The starting design is a 68-residue minibinder that lays four strands and a helix against the C-terminal region of its target, bacterial nodulation protein L.

Target sequence: MPSDDRTRTIPRGTPESAAMSANVKRAMAITATLNRLTYEDADEVRTLFSDLIGKPVDDSFLLIPPFYTANGLDIRVGRNVFVNQNCTFYDLGGLDIGDDVMIGPNVSLITTGHPVEPSQRRAFVVAKPIVIERNVWIAAGATVIGGVTVGENSVVAAGAVVTKDVPPNALVAGNPARLIRAIGD

Starting binder sequence: MRYKTSSGKLSYEAERIGNIAMMYYSNEDGNVVLIFIEDDDTDETYYFYNGEEVSKEEFFRLYRELAR

Predicted starting complex, target first:
């Protein structure tokens, strides 16, 4: 399977671009309601988040508002996932969050970008998937960009900026994040 | 330091030589079956299964199969 085909490119002025814009408006409406809720409203938070992503979350899913996204429909979450407050998931490239993942506060998972070339910057939205494998912990204030897989059981340290894949059972830290050591019991 | 997955089917450790960081995964016979390589200078990553380069998708798929 070609790995290059995972890049999503949405040219301006196309039906896909129009659908993207409609999905932004939909997401903003849902998150405006979600973000009036608190930790005490867990059942309602799960209902609204399920609406946002277009499929039900597991009953073990827990999210602390506020939460931000531009789309929502390209988010998948597993069982026993915890998302802390003030997270932003820009999911147009696909965002897959495995079981037992913990997301700290102020985390950004950003699949979306624009061409770096000045002449092309406004012509496209470019997005690549993010995969967070099971039992990963993404600590407070970290950023993960599109195209990254974070391997199972790994820890992304607070404030890290992850631009490369993370192998399973690793601690990464820094900006850009680098492999610090293997972790295990 | 060398660890084992919860199943005990893989052991693994990290190594750094200059700008190159590596994570090795070995089967129960002690043979290295998966290698992840990070080149800090180029910001590139490389993935190997039994000495042959594989895609990142295949690397993560193989890990899931072998670690279970």
């Amino acid at each position: 399977m070609p790995s290059d085909d995972r890049t999503r490119t949405i040219p301006r002025g196309t039906p896909e671009s129009a659908a993207m814009s409609a999905n932004v408006k939909r997401a903003m409406a849902i998150t405006a309601t979600l973000n009036r809720l608190t930790y005490e409203d867990a059942d309602e938070v799960r209902t609204l988040f399920s609406d946002l992503i277009g499929k039900p979350v597991d009953d073990s899913f827990l999210l602390i508002p506020p939460f931000y996204t531009a789309n929502g429909l390209d988010i998948r979450v597993g069982r026993n996932v915890f998302v802390n407050q003030n997270c932003t998931f820009y999911d147009l490239g696909g965002l897959d969050i495995g079981d037992d993942v913990m997301i700290g506060p102020n985390v950004s998972l950003i699949t979306t970008g624009h061409p770096v070339e000045p002449s092309q910057r406004r012509a496209f939205v470019v997005a690549k998937p993010i995969v967070i494998e099971r039992n990963v912990w993404i600590a407070a204030g970290a950023t993960v960009i599109g195209g990254v897989t974070v391997g199972e059981n790994s820890v992304v340290a607070a404030g890290a900026v992850v631009t490369k894949d993370v192998p399973p059972n690793a601690l990464v830290a820094g900006n850009p994040a680098r492999l610090i050591r293997a972790i295990g019991d | 330091m060398r660890y084992k997955t919860s199943s005990g089917k893989l052991s693994y450790e990290a190594e750094r030589i200059g700008n190159i960081a590596m994570m090795y995964y070995s089967n129960e016979d002690g043979n290295v079956v998966l290698i992840f390589i990070e080149d800090d200078d180029t910001d590139e990553t490389y993935y190997f299964y039994n000495g042959e380069e594989v895609s990142k998708e295949e690397f993560f798929r193989l890990y899931r199969e072998l670690a279970r």

The binder's Tyr3, Tyr12 and Ala14 gather around target Ala182, while Met23 and Phe36 cover target Pro167. Its acidic Glu38, Asp40 and Asp43 face target Lys164 and Arg178. From the helix, Lys56 pairs with target Asp165, and Phe60 and Tyr63 rest on target Pro168. Throughout, residues numbered above 68 are the target's, and the rest are the binder's.

Every structure and binding effect here is computed, with nothing measured. Each round applies its swaps to the parent sequence, meaning the best design so far.

## Round 1: Asp40 and Phe60

The swaps are p.Asp40Pro and p.Phe60Met. Asp40 forms a salt bridge with target Arg178, and Phe60 lies against Thr149, Gly151, Asp165 and Pro168. Against the parent sequence, the pair is predicted to leave a far poorer binder and is dropped.

Pro40 still touches Arg178 but cannot pair with its charge, and Met60 keeps only Thr149 and Pro168. Either loss could be responsible.

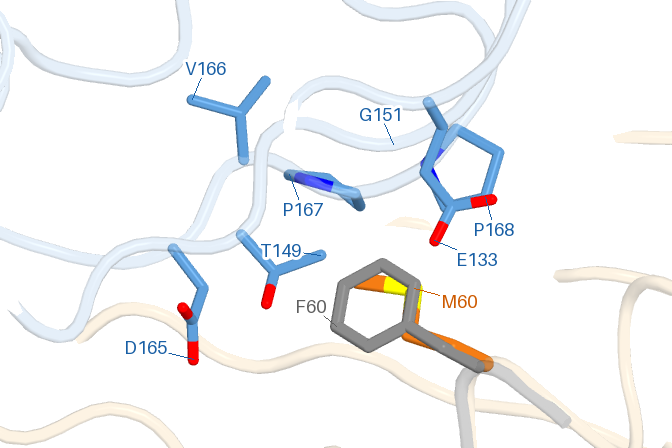
The p.Phe60Met swap, with the old side chain gray, the new one orange, and target residues including Thr149, Gly151, Asp165 and Pro168 blue. Here and below, any dashes link polar atoms that lie close in one sampled model; the text counts only contacts that most of the models share.

## Round 2: Tyr25, Glu38 and Ala67

This round combines p.Tyr25Ile, p.Glu38Tyr and p.Ala67His. Tyr25 and Glu38 hydrogen-bond to the target backbone at Pro168 and Leu179 respectively, while Ala67 has no lasting contact. Predicted binding is far worse than that of the parent sequence, which stays.

The variant cannot be placed reliably, so its contacts are unknown. Isoleucine has no hydroxyl to offer Pro168, which may contribute.

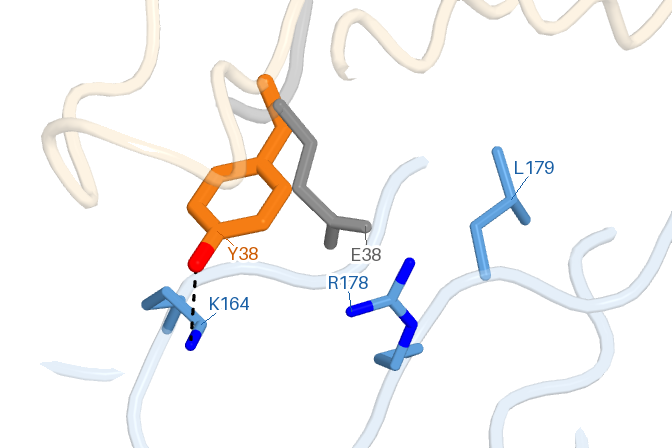
The p.Glu38Tyr swap beside target Lys164, Arg178 and Leu179.

## Round 3: Tyr12 and Met23

Next come p.Tyr12His and p.Met23Asn. Tyr12 touches target Asn169 and Ala182 and bonds to the Ile183 backbone; Met23 covers Pro167, Ala170 and Ala182. In the prediction, these swaps make for a far worse binder, and neither is kept.

No dependable binding arrangement emerges. Smaller, more polar side chains plausibly suit this proline and alanine surface poorly.

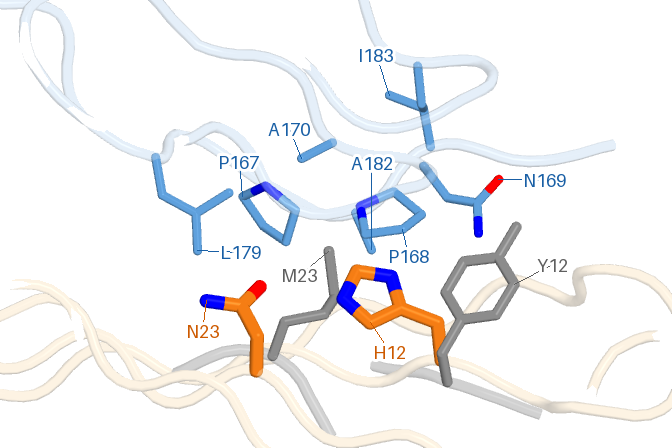
The p.Met23Asn and p.Tyr12His swaps, overlaid on the parent's pose near target Pro167, Asn169, Ala182 and Ile183.

## Round 4: Arg16 and Lys56

Here p.Arg16Tyr joins p.Lys56Glu. Arg16 only grazes target Arg178 and Leu179, whereas Lys56 forms a salt bridge with Asp165 and hydrogen bonds with Thr149 and the Gly147 backbone. The swaps are predicted to leave a much poorer binder than the parent sequence and are discarded.

The variant's placement is uncertain. A glutamate facing Asp165 would probably turn attraction into repulsion.

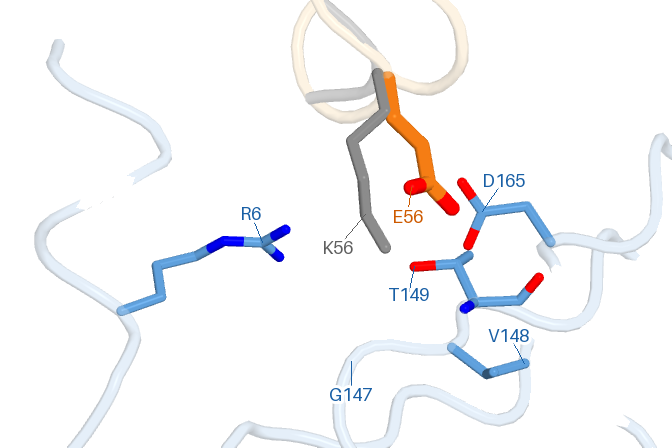
The p.Lys56Glu swap, overlaid on the parent's pose near target Gly147, Thr149 and Asp165.

## Round 5: Tyr25, Phe36 and Tyr63

The swaps p.Tyr25Ser, p.Phe36Tyr and p.Tyr63Pro alter three aromatics. Tyr25 bonds to the target's Pro168 backbone, Phe36 touches Asp165 and Pro167, and Tyr63 meets Glu152, Pro168 and Asn169. Computed binding falls far below that of the parent sequence, which is retained.

The model settles on no clear orientation. Two rings near Pro168 are gone and proline may distort the helix, but these effects cannot be separated.

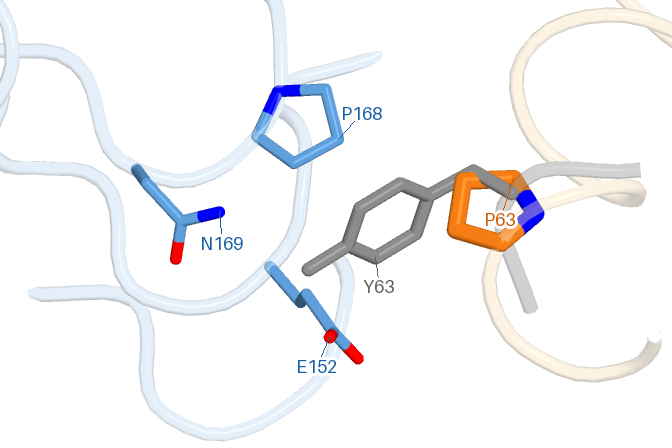
The p.Tyr63Pro swap, overlaid on the parent's pose by target Glu152, Pro168 and Asn169.

## Round 6: Arg16 and Phe60

This round pairs p.Arg16Lys, at the fringe near target Arg178 and Leu179, with p.Phe60Leu, whose original ring spans Thr149, Gly151, Asp165 and Pro168. Against the target, the pair is expected to make for a worse binder and is set aside.

Lys16 holds no stable contact, and Leu60 reaches only Pro168. As with methionine, hydrophobic character alone seems not to replace a broad, flat ring.

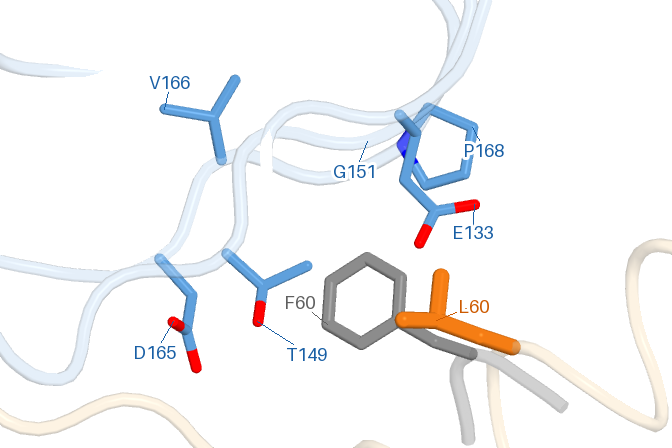
The p.Phe60Leu swap among target Thr149, Gly151, Asp165 and Pro168.

## Round 7: Arg64 and Ala67

Both p.Arg64His and p.Ala67Gly fall in the helix. Arg64 forms a salt bridge with target Glu133, and Ala67 has no regular partner. Against the parent sequence, they are predicted to leave a far poorer binder, so both are dropped.

There is no trustworthy model of this complex. Histidine, shorter and mostly neutral, probably gives up the bridge, and glycine may loosen the helix.

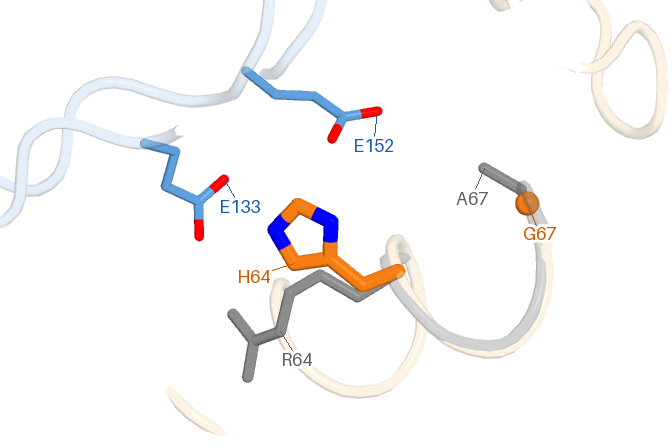
The p.Arg64His and p.Ala67Gly swaps, overlaid on the parent's pose near target Glu133 and Glu152.

## Round 8: Tyr12 and Ala21

The swaps are p.Tyr12Thr and p.Ala21Leu. Tyr12 engages target Asn169, Ala182 and the Ile183 backbone, and Ala21 touches Leu179. Modelled binding is worse than that of the parent sequence, which stands.

Thr12 hydrogen-bonds to Asn169 but misses Ala182 and Ile183, while Leu21 still meets only Leu179. Binder Tyr3, Ala14 and Phe36 also lose some packing. Threonine's short reach is a plausible cause.

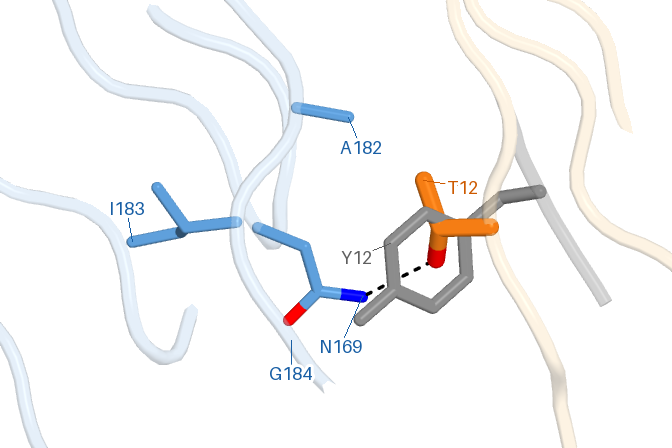
The p.Tyr12Thr swap with target Asn169, Ala182, Ile183 and Gly184.

## Round 9: Tyr3, Glu38 and Asp43

This round brings p.Tyr3Gln, p.Glu38Leu and p.Asp43Leu. Tyr3 lies along target Ala182 to Gly184, Glu38 bonds to the Leu179 backbone, and Asp43 pairs with Lys164. Together they make for a far worse binder in the prediction and go no further.

Gln3 loses steady contact, Leu38 merely brushes Lys164 and Ala177, and Leu43 touches Lys164 and Pro176 without a salt bridge. The added nonpolar contact apparently cannot repay the lost ring and acids.

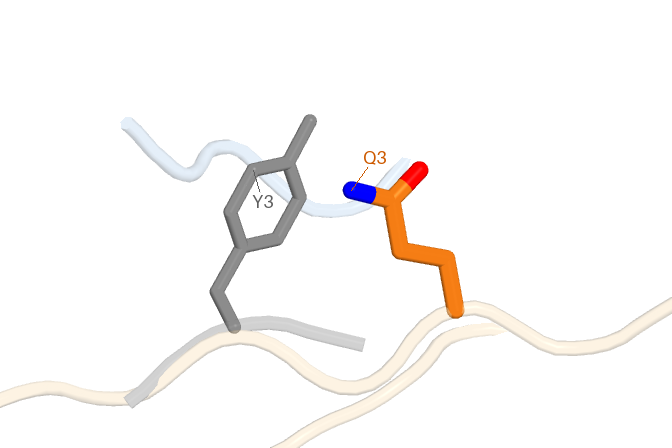
The p.Tyr3Gln swap, with the old binder laid onto the new pose and no target residue near enough to draw.

## Round 10: Ser6, Ala14 and Met23

Next are p.Ser6Ile, p.Ala14Phe and p.Met23Leu. Loop residue Ser6 has no lasting contact, Ala14 touches target Arg181 and Ala182, and Met23 covers Pro167, Ala170 and Ala182. The swaps are predicted to leave a far better binder, and all three enter the parent sequence.

Phe14 stretches along the target strand from Leu179 to Ala182. Leu23 keeps Pro167 and Ala170, and Ile6 remains unengaged. Binder Phe36 and Glu38 gain packing against Leu179, and Asp43 gains a salt bridge with Arg178. The ring's wider coverage is a likely contributor, though no variant tests it alone.

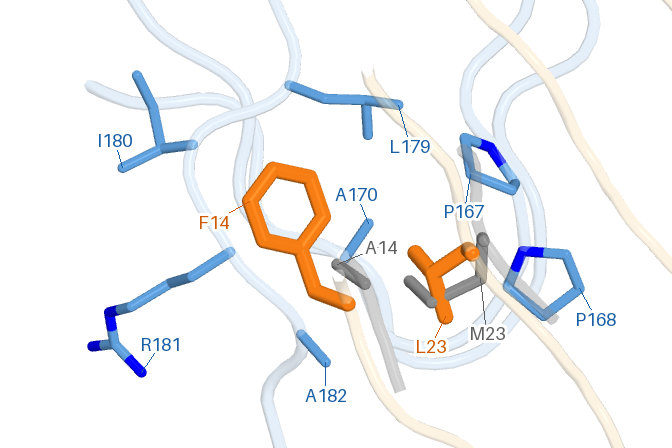
The p.Met23Leu and p.Ala14Phe swaps against target Pro167, Ala170 and Leu179 to Ala182.

## Round 11: Lys4, Glu38 and Tyr63

The swaps are p.Lys4Leu, p.Glu38Asn and p.Tyr63Phe. Lys4 has no steady partner, Glu38 touches target Lys164 and Leu179, and Tyr63 hydrogen-bonds to Glu152 and Asn169. Predicted binding is far worse than that of the parent sequence, so the set is rejected.

Leu4 finds no partner either. Asn38 keeps Lys164 but loses both packing and the backbone bond at Leu179, while Phe63 retains its packing without the hydrogen bonds. The Asp43 bridge to Arg178 also disappears. A weaker hold around Arg178 and Leu179 may be the cost.

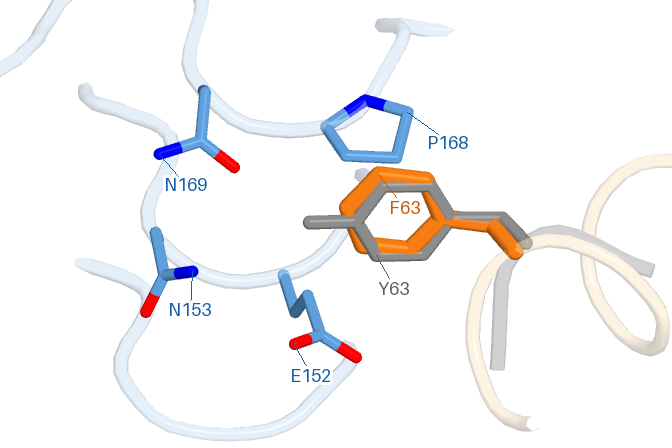
The p.Tyr63Phe swap beside target Glu152, Pro168 and Asn169.

## Round 12: Thr5, Tyr12 and Glu38

Here p.Thr5Lys and p.Tyr12Val accompany p.Glu38Asn. Thr5 makes no consistent contact, while Tyr12 and Glu38 bond to the target backbone at Ile183 and Leu179 respectively. Against the target, the combination is computed to make for a far worse binder and is dropped.

Lys5 skims Gly184, Val12 touches only Ala182, and Asn38 only Lys164. Binder Tyr3 also lets go of Ala182 to Gly184. Losing both backbone bonds probably loosens the grip on the target's tail.

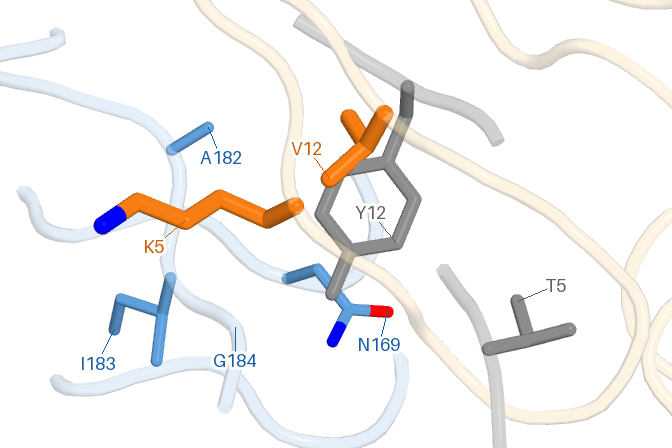
The p.Tyr12Val and p.Thr5Lys swaps near target Asn169, Ala182, Ile183 and Gly184.

## Round 13: Met22 and Tyr63

This round pairs p.Met22Thr with p.Tyr63Phe. Met22, in the second strand, has no stable target contact; Tyr63 rests on Glu152 and Pro168 and bonds to Glu152 and Asn169. The pair is predicted to leave a better binder, and both swaps join the parent sequence.

Phe63 keeps the packing without the hydrogen bonds, and Thr22 stays unengaged. Binder Leu23 loses Ala170, and Asp43 loses its Arg178 bridge. These contacts do not explain the gain, but the result suggests that the other swaps account for the predicted drop in round 11.

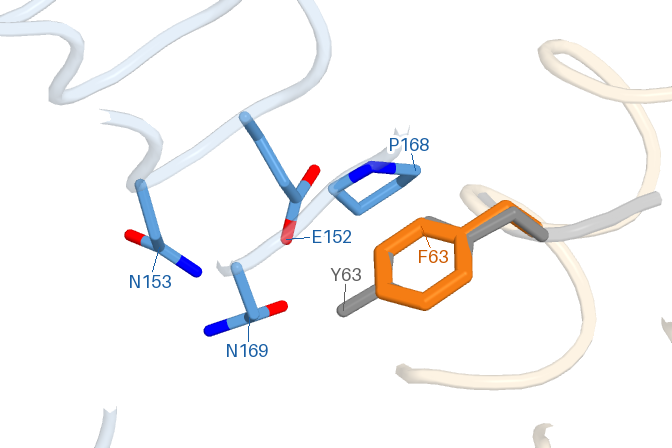
The p.Tyr63Phe swap with target Glu152, Asn153, Pro168 and Asn169.

## Round 14: Ala21, Tyr47 and Phe60

The swaps are p.Ala21Ile, p.Tyr47Asp and p.Phe60Ser. Ala21 touches target Leu179, Tyr47 hydrogen-bonds to Asp165, and Phe60 covers Thr149, Gly151, Asp165 and Pro168. Expected binding is far worse than that of the parent sequence, which is kept.

No reliable placement is found. Serine cannot cover what the ring does, and Asp47 may be repelled by target Asp165.

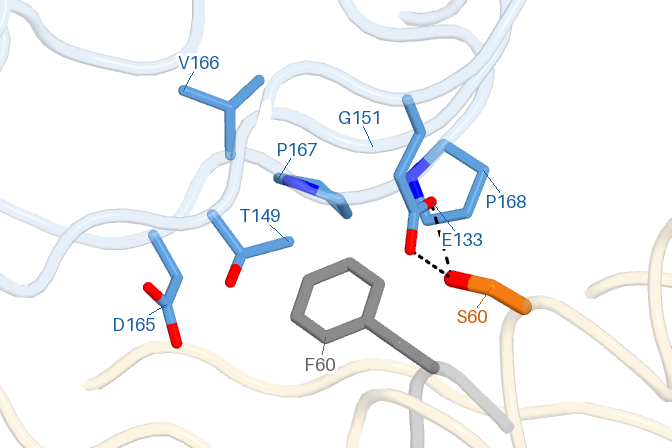
The p.Phe60Ser swap with target Thr149, Gly151, Asp165 and Pro168.

## Round 15: Phe14, Phe60 and Phe63

Three rings change through p.Phe14Tyr, p.Phe60Leu and p.Phe63Asp. Phe14 lines target Leu179 to Ala182, Phe60 spans its patch beside Pro168, and Phe63 rests on Glu152 and Pro168. As modelled, the swaps make for a far worse binder, and none is adopted.

Tyr14 gains a bond to the Leu179 backbone but loses Ala182, and binder Tyr12 loses its Ile183 bond. Leu60 again reaches only Pro168, while Asp63 sits close to the like-charged Glu152. Thinner packing and repulsion probably both contribute.

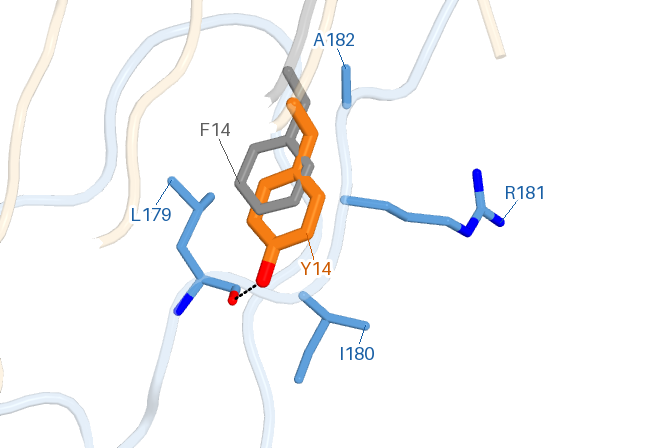
The p.Phe14Tyr swap along target Leu179, Ile180, Arg181 and Ala182.

## Round 16: Tyr25, Glu38 and Lys56

This round combines p.Tyr25Val, p.Glu38Asp and p.Lys56Asn. The old residues bond to the target backbone at Pro168, Leu179 and Gly147 respectively; Glu38 also pairs with Lys164, and Lys56 with Asp165. Against the parent sequence, the swaps are predicted to leave a poorer binder and are not kept.

Val25 loses steady contact, Asp38 keeps only the Lys164 bridge, and Asn56 hydrogen-bonds to Asp165. The binder shifts, with Tyr3 releasing the target's tail as Ile6 and Ser7 bond to Asp185. The shorter side chains seem unable to reach the original backbone partners.

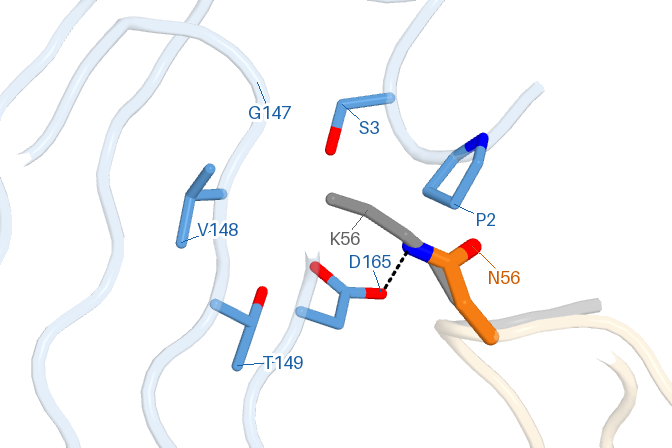
The p.Lys56Asn swap near target Gly147, Thr149 and Asp165.

## What the target wants

The best design overall comes from round 13 and is predicted to bind far better than the start, with a confidently modelled interface. It carries p.Ser6Ile, p.Ala14Phe, p.Met22Thr, p.Met23Leu and p.Tyr63Phe.

Final binder sequence: MRYKTISGKLSYEFERIGNIATLYYSNEDGNVVLIFIEDDDTDETYYFYNGEEVSKEEFFRLFRELAR

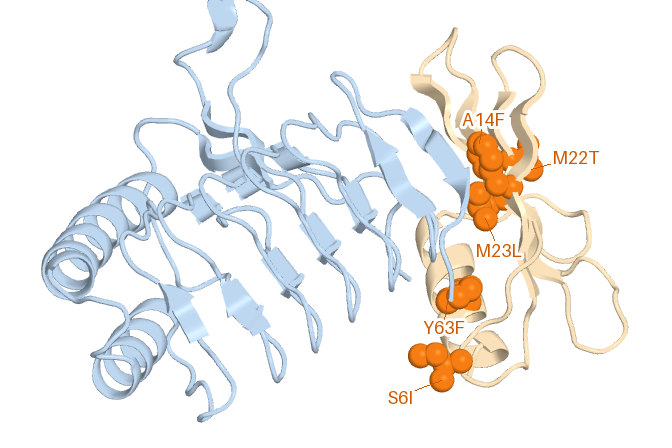
The whole final complex, with the target pale blue, the binder pale orange, and side chains that differ from the start as orange spheres.

Because swaps always come in groups, preferences at single positions are inferences. The predictions favor aromatic coverage of two target surfaces: binder Tyr3, Tyr12 and Phe14 along Leu179 to Gly184, and binder Tyr25, Phe36, Phe60 and Phe63 around Pro167 and Pro168, with nonpolar Leu23 alongside. At position 63, the ring appears to matter more than the hydroxyl.

They also favor matched charges with enough reach: binder Glu38 and Asp43 at target Lys164, Lys56 at Asp165, and Arg64 at Glu133. Tyr12, Tyr25, Glu38 and Lys56 add hydrogen bonds to the target backbone. The predictions disfavor designs that shrink the rings at 12 or 60, replace Glu38, put acids beside target Asp165 or Glu152, or bring proline or glycine into the helix.